# Side-chain changes in a nanobody against an S24 family peptidase

The target, an S24 family peptidase from Parabacteroides (possibly one domain of it): MKTNFEDIREAGYCYAAFRVVGDSMDNGLRDSFEDGDKLLVLPVSIEELKEGQSGFWVLEVGSSILFKQITKYDRGSETIVCHSLNPNYKDISVSVGQINKAYRVVQRRSKHTLYPAYEDI

The starting nanobody: QVQLQESGGGLVQPGGSLRLSCAASGSTISNYIVGWYRQAPGKQREPVAISFTLGVTLYAEPVKGRFTISRDNAQNKVYLQMNSLKPEDTAVYYCWLLDYQRNTDSWGQGTQVTVSS

The predicted pose of the binder on its target:
């Protein structure tokens, strides 16, 4: 019996998928993310983001969608430090209060996909 | 082709613990989604725990707080620690591996877990 992506959803989780645009998360290593890569993500609440900030995230901030690594949460100012894996991009700070939606990135796959269309990011 | 072999099943009393182990061969597990499914008699196979490559785990609701999935990439093994076992946990437990890139999976042969007085 083959298990596909739909079987993972039966564990009671909603999934979303995003397509990487640009090179801000590409550092040339196999563990980084290239333009056209697809991201499997889990939506999480802002409260859950405050509890487990480390790792790779897709964040809706105002009208923008960001794909970054979160490296630090400053509880006093309620800001997160968002890091781009490409060293040509500087870290940015984002107020948690500006975040409309948060998604934890759980898997990367090739930009050549056999699955339904993804939203661009 | 990745091959998977489970071990660690057996008979245990309610409230007891078991640790299932899954040895992988033919490829390293570090780049695959891995997990555990179970199938009770007369029921469909259902997911129990899933470990993604970027450090996130998911658990089926009936096992949250009682079961823990883990990986040992150096030993090429996947584990399921099962605590506070209940009779409804009785099933054949299967190790599972998904190559998300190709949408292909591999299954072990299963190990029986029986929770009974």
């Amino acid at each position: 019996m083959k298990t596909n992506f739909e079987d993972i959803r039966e564990a009671g989780y909603c999934y979303a998928a995003f397509r990487v645009v640009g090179d801000s998360m590409d550092n040339g290593l196999r563990d980084s993310f290239e333009d056209g890569d697809k991201l499997l993500v889990l939506p999480v609440s802002i409260e859950e983001l405050k509890e487990g900030q480390s790792g790779f995230w897709v964040l809706e901030v105002g009208s923008s969608i960001l794909f970054k690594q979160i490296t630090k949460y400053d509880r006093g100012s309620e800001t997160i430090v968002c890091h781009s894996l490409n060293p040509n991009y500087k870290d940015i700070s984002v107020s948690v209060g500006q975040i409309n939606k948060a998604y934890r990135v759980v898997q990367r796959r090739s930009k050549h996909t056999l699955y339904p269309a993804y939203e661009d990011i | 082709q990745v091959q998977l072999q489970e071990s660690g099943g057996g008979l245990v009393q309610p409230g007891g613990s078991l640790r299932l182990s899954c040895a992988a061969s033919g490829s390293t597990i570090s780049n695959y989604i891995v997990g555990w499914y179970r199938q009770a008699p007369g029921k469909q196979r259902e997911p129990v725990a899933i470990s993604f490559t970027l450090g996130v785990t998911l658990y089926a609701e009936p096992v949250k707080g009682r079961f823990t999935i883990s990986r040992d990439n150096a030993q090429n093994k996947v584990y399921l620690q099962m605590n506070s076992l209940k009779p409804e946990d009785t099933a054949v437990y299967y190790c599972w591996l998904l190559d998300y890139q190709r949408n292909t999976d591999s299954w072990g042969q299963g190990t029986q877990v029986t929770v009974s007085s």

Residues are numbered sequentially along each chain, not by an antibody scheme. All structures and binding outcomes here come from computation rather than experiment.

## The site

The nanobody covers target strands carrying K38 to L42 and R104 to R109, a helix bearing D7, I8 and A11, and nearby loops with F5 and Y13. Its CDR2 lies mainly against target L40, L42 and R104 to Q107, while CDR3 reaches the target's N-terminal residues and R109. The starting design is the first running best, and each mutant is built on and compared with the running best of the moment.

## F52W

F52W is predicted to weaken binding. The binder's F52, in CDR2, rests on the hydrophobic target residues L40 and V106, whereas tryptophan yields no reliable model of the interface. Its larger ring may not fit there.

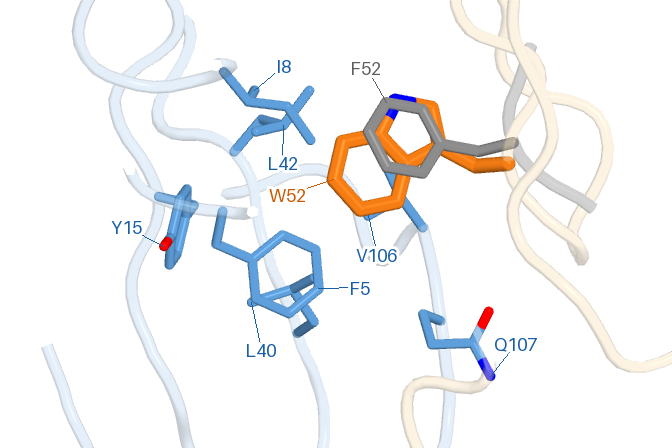
F52W near target L40 and V106, with the old side chain gray, the new one orange and target residues blue. Only one of the repeated predictions is pictured each time, with dashes for its possible hydrogen bonds; the text goes by what most predictions agree on, which may be fewer bonds.

## L54R

Predicted affinity falls with L54R. This CDR2 leucine lies along target V105, V106 and Q107, and the arginine cannot be placed with confidence. A long, charged side chain is probably a poor partner for the valines.

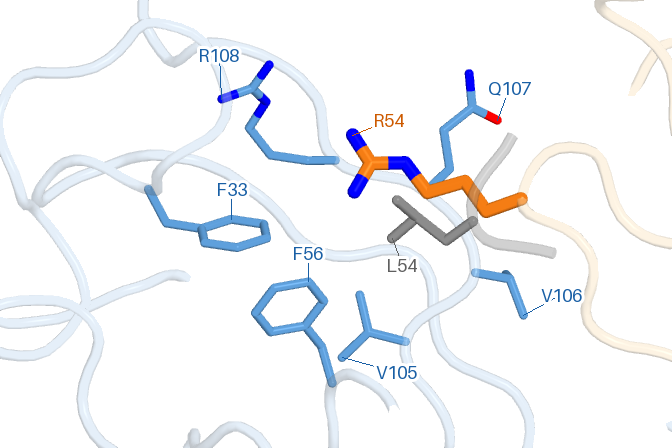
L54R beside target V105, V106 and Q107.

## F52M, W96T and L98N

This triple mutant scores below the running best, and its binding geometry is uncertain. It gives up the F52 ring on target L40 and V106 and, in CDR3, the W96 ring on target T3; L98 had no stable contact. No single mutation can be blamed.

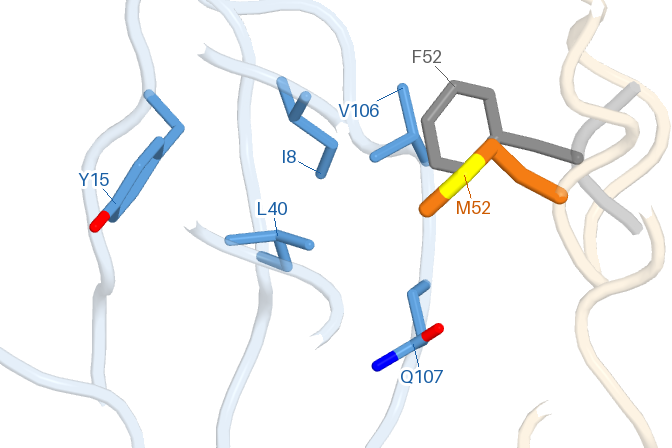
F52M near target I8, L40 and V106.

## Y100W

Y100W is predicted to strengthen binding. The CDR3 tyrosine touches target F5, L40, Q107 and R109. Tryptophan keeps these partners and adds K38, L39 and R108. Its broader ring plausibly covers more of the strands, where even lysine and arginine offer nonpolar stems to lean on. The mutant becomes the running best.

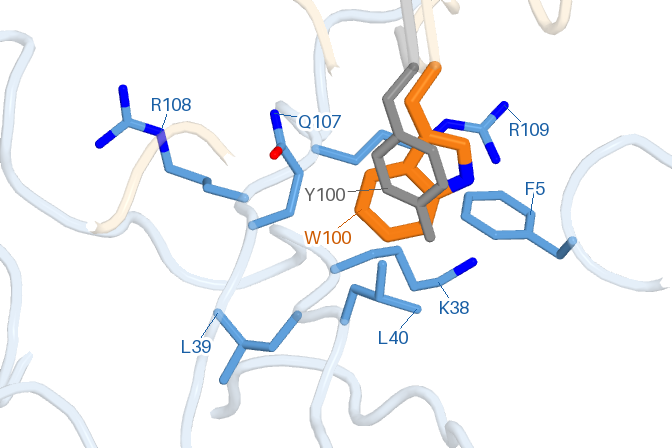
Y100W among target F5, K38, L39, L40 and Q107 to R109.

## Y59Q

Predicted affinity is essentially unchanged by Y59Q. This CDR2 position hydrogen-bonds to target Y13 through its backbone, and glutamine preserves the bond, suggesting that the ring is dispensable here. The running best retains Y59.

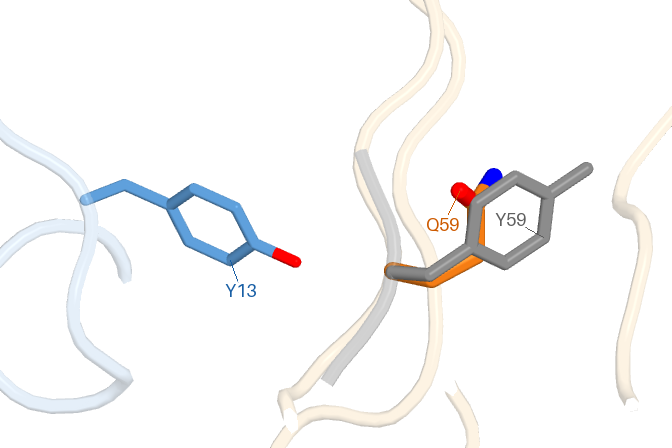
Y59Q next to target Y13.

## F52M

F52M on its own scores far below the running best. The phenylalanine's fit against target L40 and V106 gives way to an unresolved interface. Methionine is hydrophobic too, so the site seems to need the ring's flat, rigid shape as well.

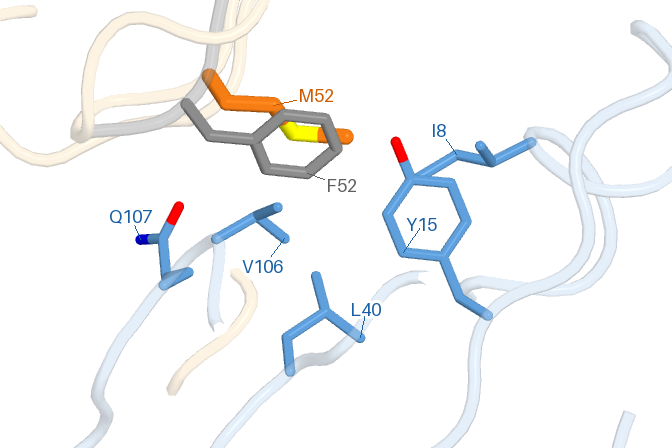
F52M with target Y15, L40 and V106.

## F52N, L58M and L98T

Together these mutations are predicted to weaken binding greatly. Beforehand, binder F52 meets target L40 and V106, L58 in CDR2 meets Y13 and L42, and L98 meets N4; afterwards none has a dependable position. Losing F52 could be enough, but the effects cannot be separated.

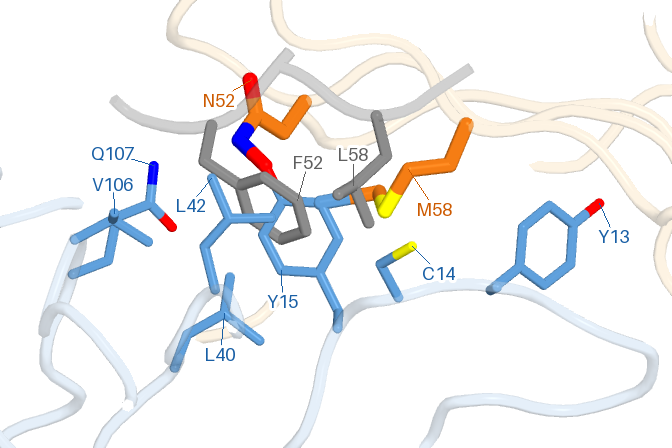
F52N and L58M near target Y13, L40, L42 and V106.

## N31T, Y32L and N103D

This combination scores above the running best and replaces it. In CDR1, N31 only grazes target Q107, whereas T31 hydrogen-bonds to it through the binder backbone. Position 32 has no lasting contact as either residue. In CDR3, D103 brushes target T3, where N103 had no regular partner. The new hydrogen bond may help, but the credit belongs to the set.

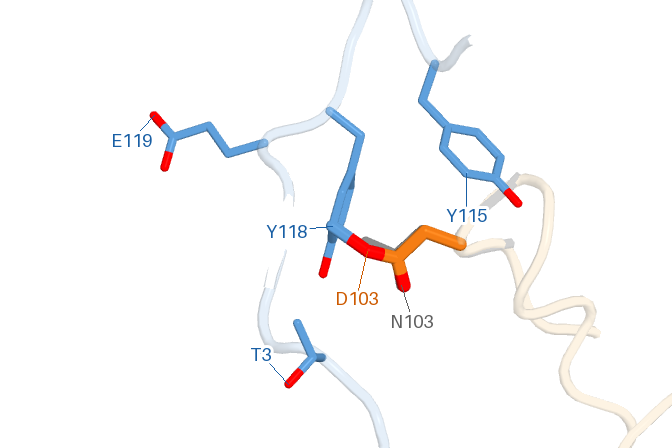
N103D with target T3, Y115, Y118 and E119.

## L58I

Predicted affinity rises sharply with L58I. Leucine touches target Y13 and L42, while isoleucine keeps only Y13. The gains lie elsewhere: binder I50 and W96 now pack against target D7, and framework K64 hydrogen-bonds to target Y13. Branching closer to the backbone may let the nanobody settle more snugly against the helix. This mutant is the new running best.

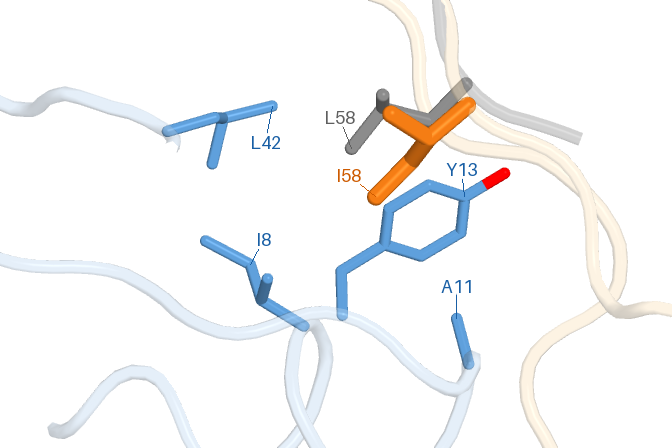
L58I near target I8, A11, Y13 and L42.

## V56S

V56S is predicted to weaken binding substantially. The CDR2 valine contacts target R104 and V106, but serine reaches only V106. Binder I50 and W96 also leave target D7, and binder L54 loses target F33. A small polar residue apparently cannot replace the valine's nonpolar support.

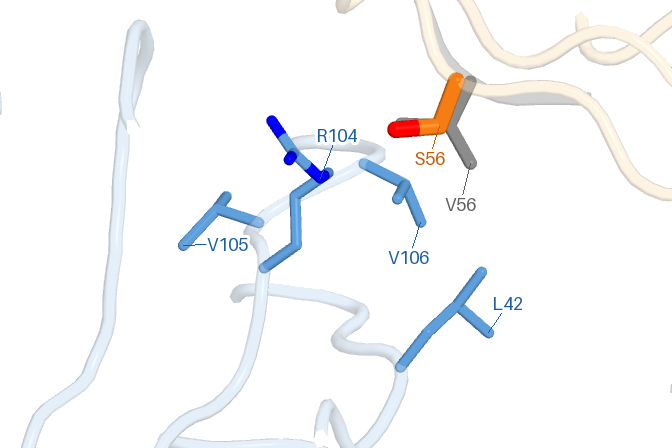
V56S beside target R104 and V106.

## F52A

F52A scores far below the running best. The binder's phenylalanine by now touches target I8 as well as L40 and V106, and with alanine no convincing complex emerges. A methyl group presumably leaves this hydrophobic patch unfilled.

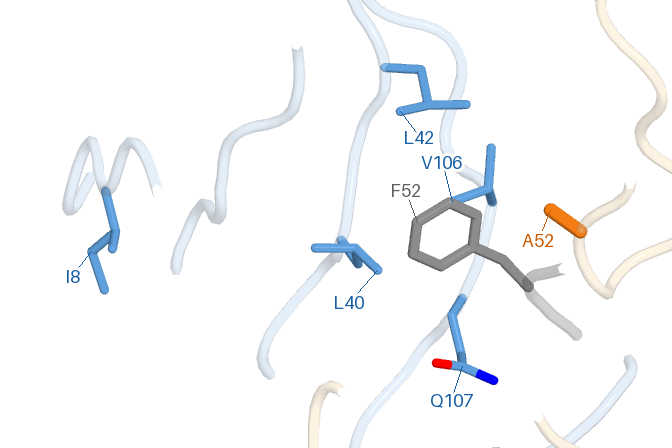
F52A facing target I8, L40 and V106.

## I58Y

Predicted affinity falls steeply with I58Y. Both residues contact target Y13, but the mutant loses the hydrogen bond from framework Y37 to target D7, along with the packing of binder P47 on target E10 and binder I50 on D7. The bulky ring may hold the nanobody away from the helix.

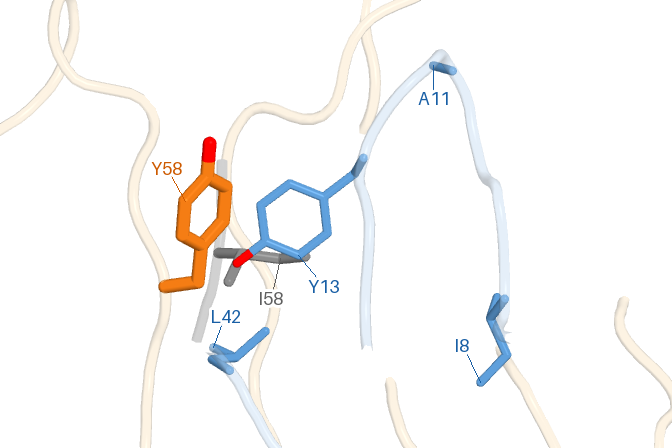
I58Y near target A11, Y13 and L42.

## L54N

L54N is predicted to weaken binding severely. In the running best, the leucine nestles against target F33, V105, V106 and Q107 and shares a backbone-to-backbone hydrogen bond with V106. Asparagine, though similar in size, leaves the pose in doubt. Taken with L54R, this suggests the position needs a nonpolar side chain.

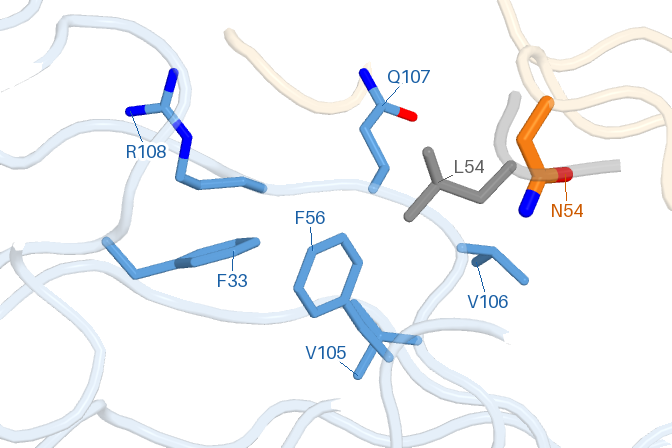
L54N with target F33, V105, V106 and Q107.

## Y59I

Y59I scores well below the running best, by a large margin. The binder's backbone hydrogen bond to target Y13 fades to a glancing contact, and binder I50 and W96 lose target D7. Since glutamine kept that bond in an earlier background, isoleucine's branching beside the backbone is a likelier cause than loss of the ring.

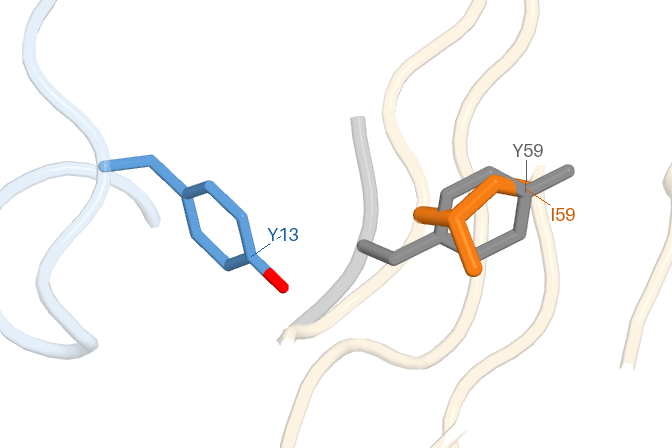
Y59I next to target Y13.

## W100Y

Restoring tyrosine with W100Y makes predicted affinity fall sharply. Position 100 loses target K38, L39 and R108, plus its backbone hydrogen bond to R109, and binder I50 and W96 come off target D7. New contacts, from binder R102 to target Y115 and binder W107 to target M1, do not compensate. The larger ring is thus favored in both backgrounds.

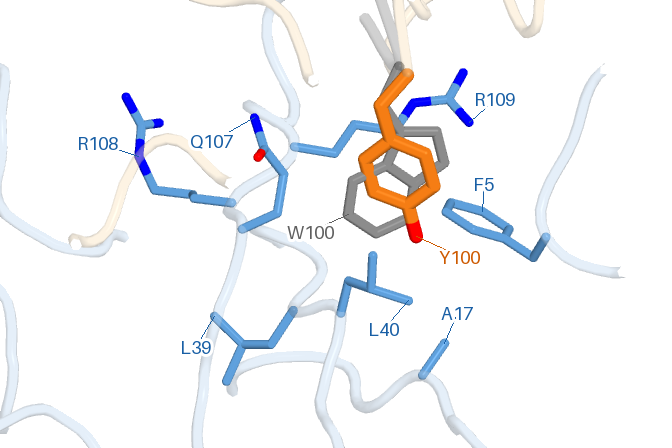
W100Y among target F5, L39, L40 and Q107 to R109.

## L98S

L98S scores about level with the running best. The CDR3 leucine leans on target F5, whereas serine hydrogen-bonds to target K2. Binder D103 gains a hydrogen bond to the K2 backbone, and binder D105 forms a salt bridge with K2 but also approaches the like-charged target D7. Gains and losses may cancel, and L98 stays.

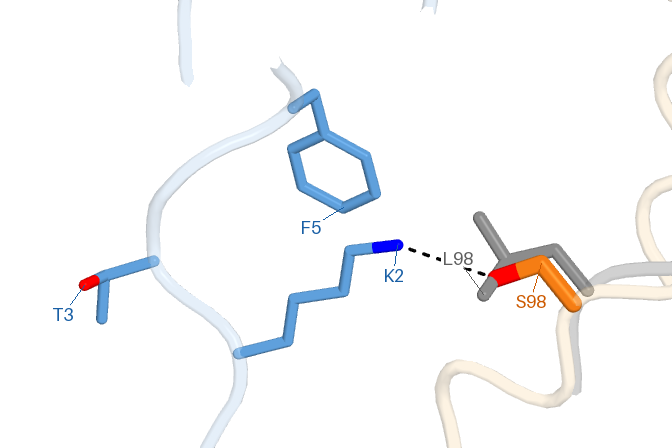
L98S near target K2, T3 and F5.

## The final design

The best design overall is the one reached with L58I, carrying N31T, Y32L, L58I, Y100W and N103D. It scores far above the start, and its interface is modelled with confidence.

Its sequence: QVQLQESGGGLVQPGGSLRLSCAASGSTISTLIVGWYRQAPGKQREPVAISFTLGVTIYAEPVKGRFTISRDNAQNKVYLQMNSLKPEDTAVYYCWLLDWQRDTDSWGQGTQVTVSS

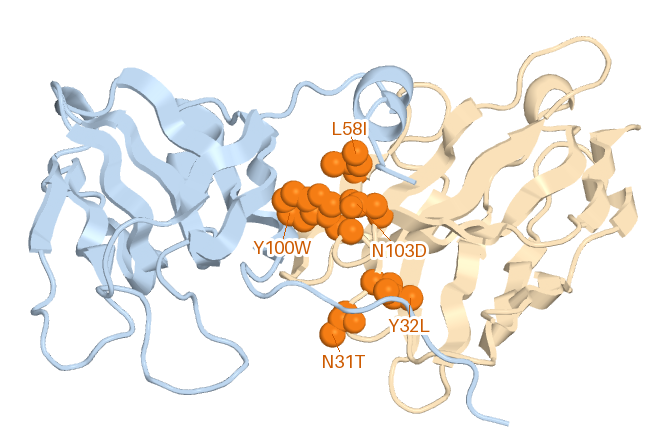
The final complex, with the target pale blue, the binder pale orange and side chains that differ from the start as orange spheres.

## What this target wants

The predictions favor a nonpolar CDR2 surface against the target's strands. Binder position 52 prefers phenylalanine over target I8, L40 and V106, with larger, smaller and more flexible replacements all faring worse. Leucine at 54 and valine at 56 cover target R104 to Q107, and the polar or charged substitutes tried there lower predicted affinity. In CDR3, position 100 favors tryptophan's broad ring across target F5, K38 to L40 and Q107 to R109.

Near target Y13, the models prefer isoleucine at binder position 58 to leucine or bulky tyrosine. Position 59 appears to need a residue that preserves its backbone hydrogen bond, as tyrosine and glutamine do and isoleucine does not. Position 98 accepts leucine or serine, while T31, L32 and D103 are supported only as a group.

Finally, the predictions favor keeping binder I50 and W96 against target D7. This packing arrives with a large computed gain and is disrupted in several large losses, so changes that loosen it, even from a distance, are best avoided.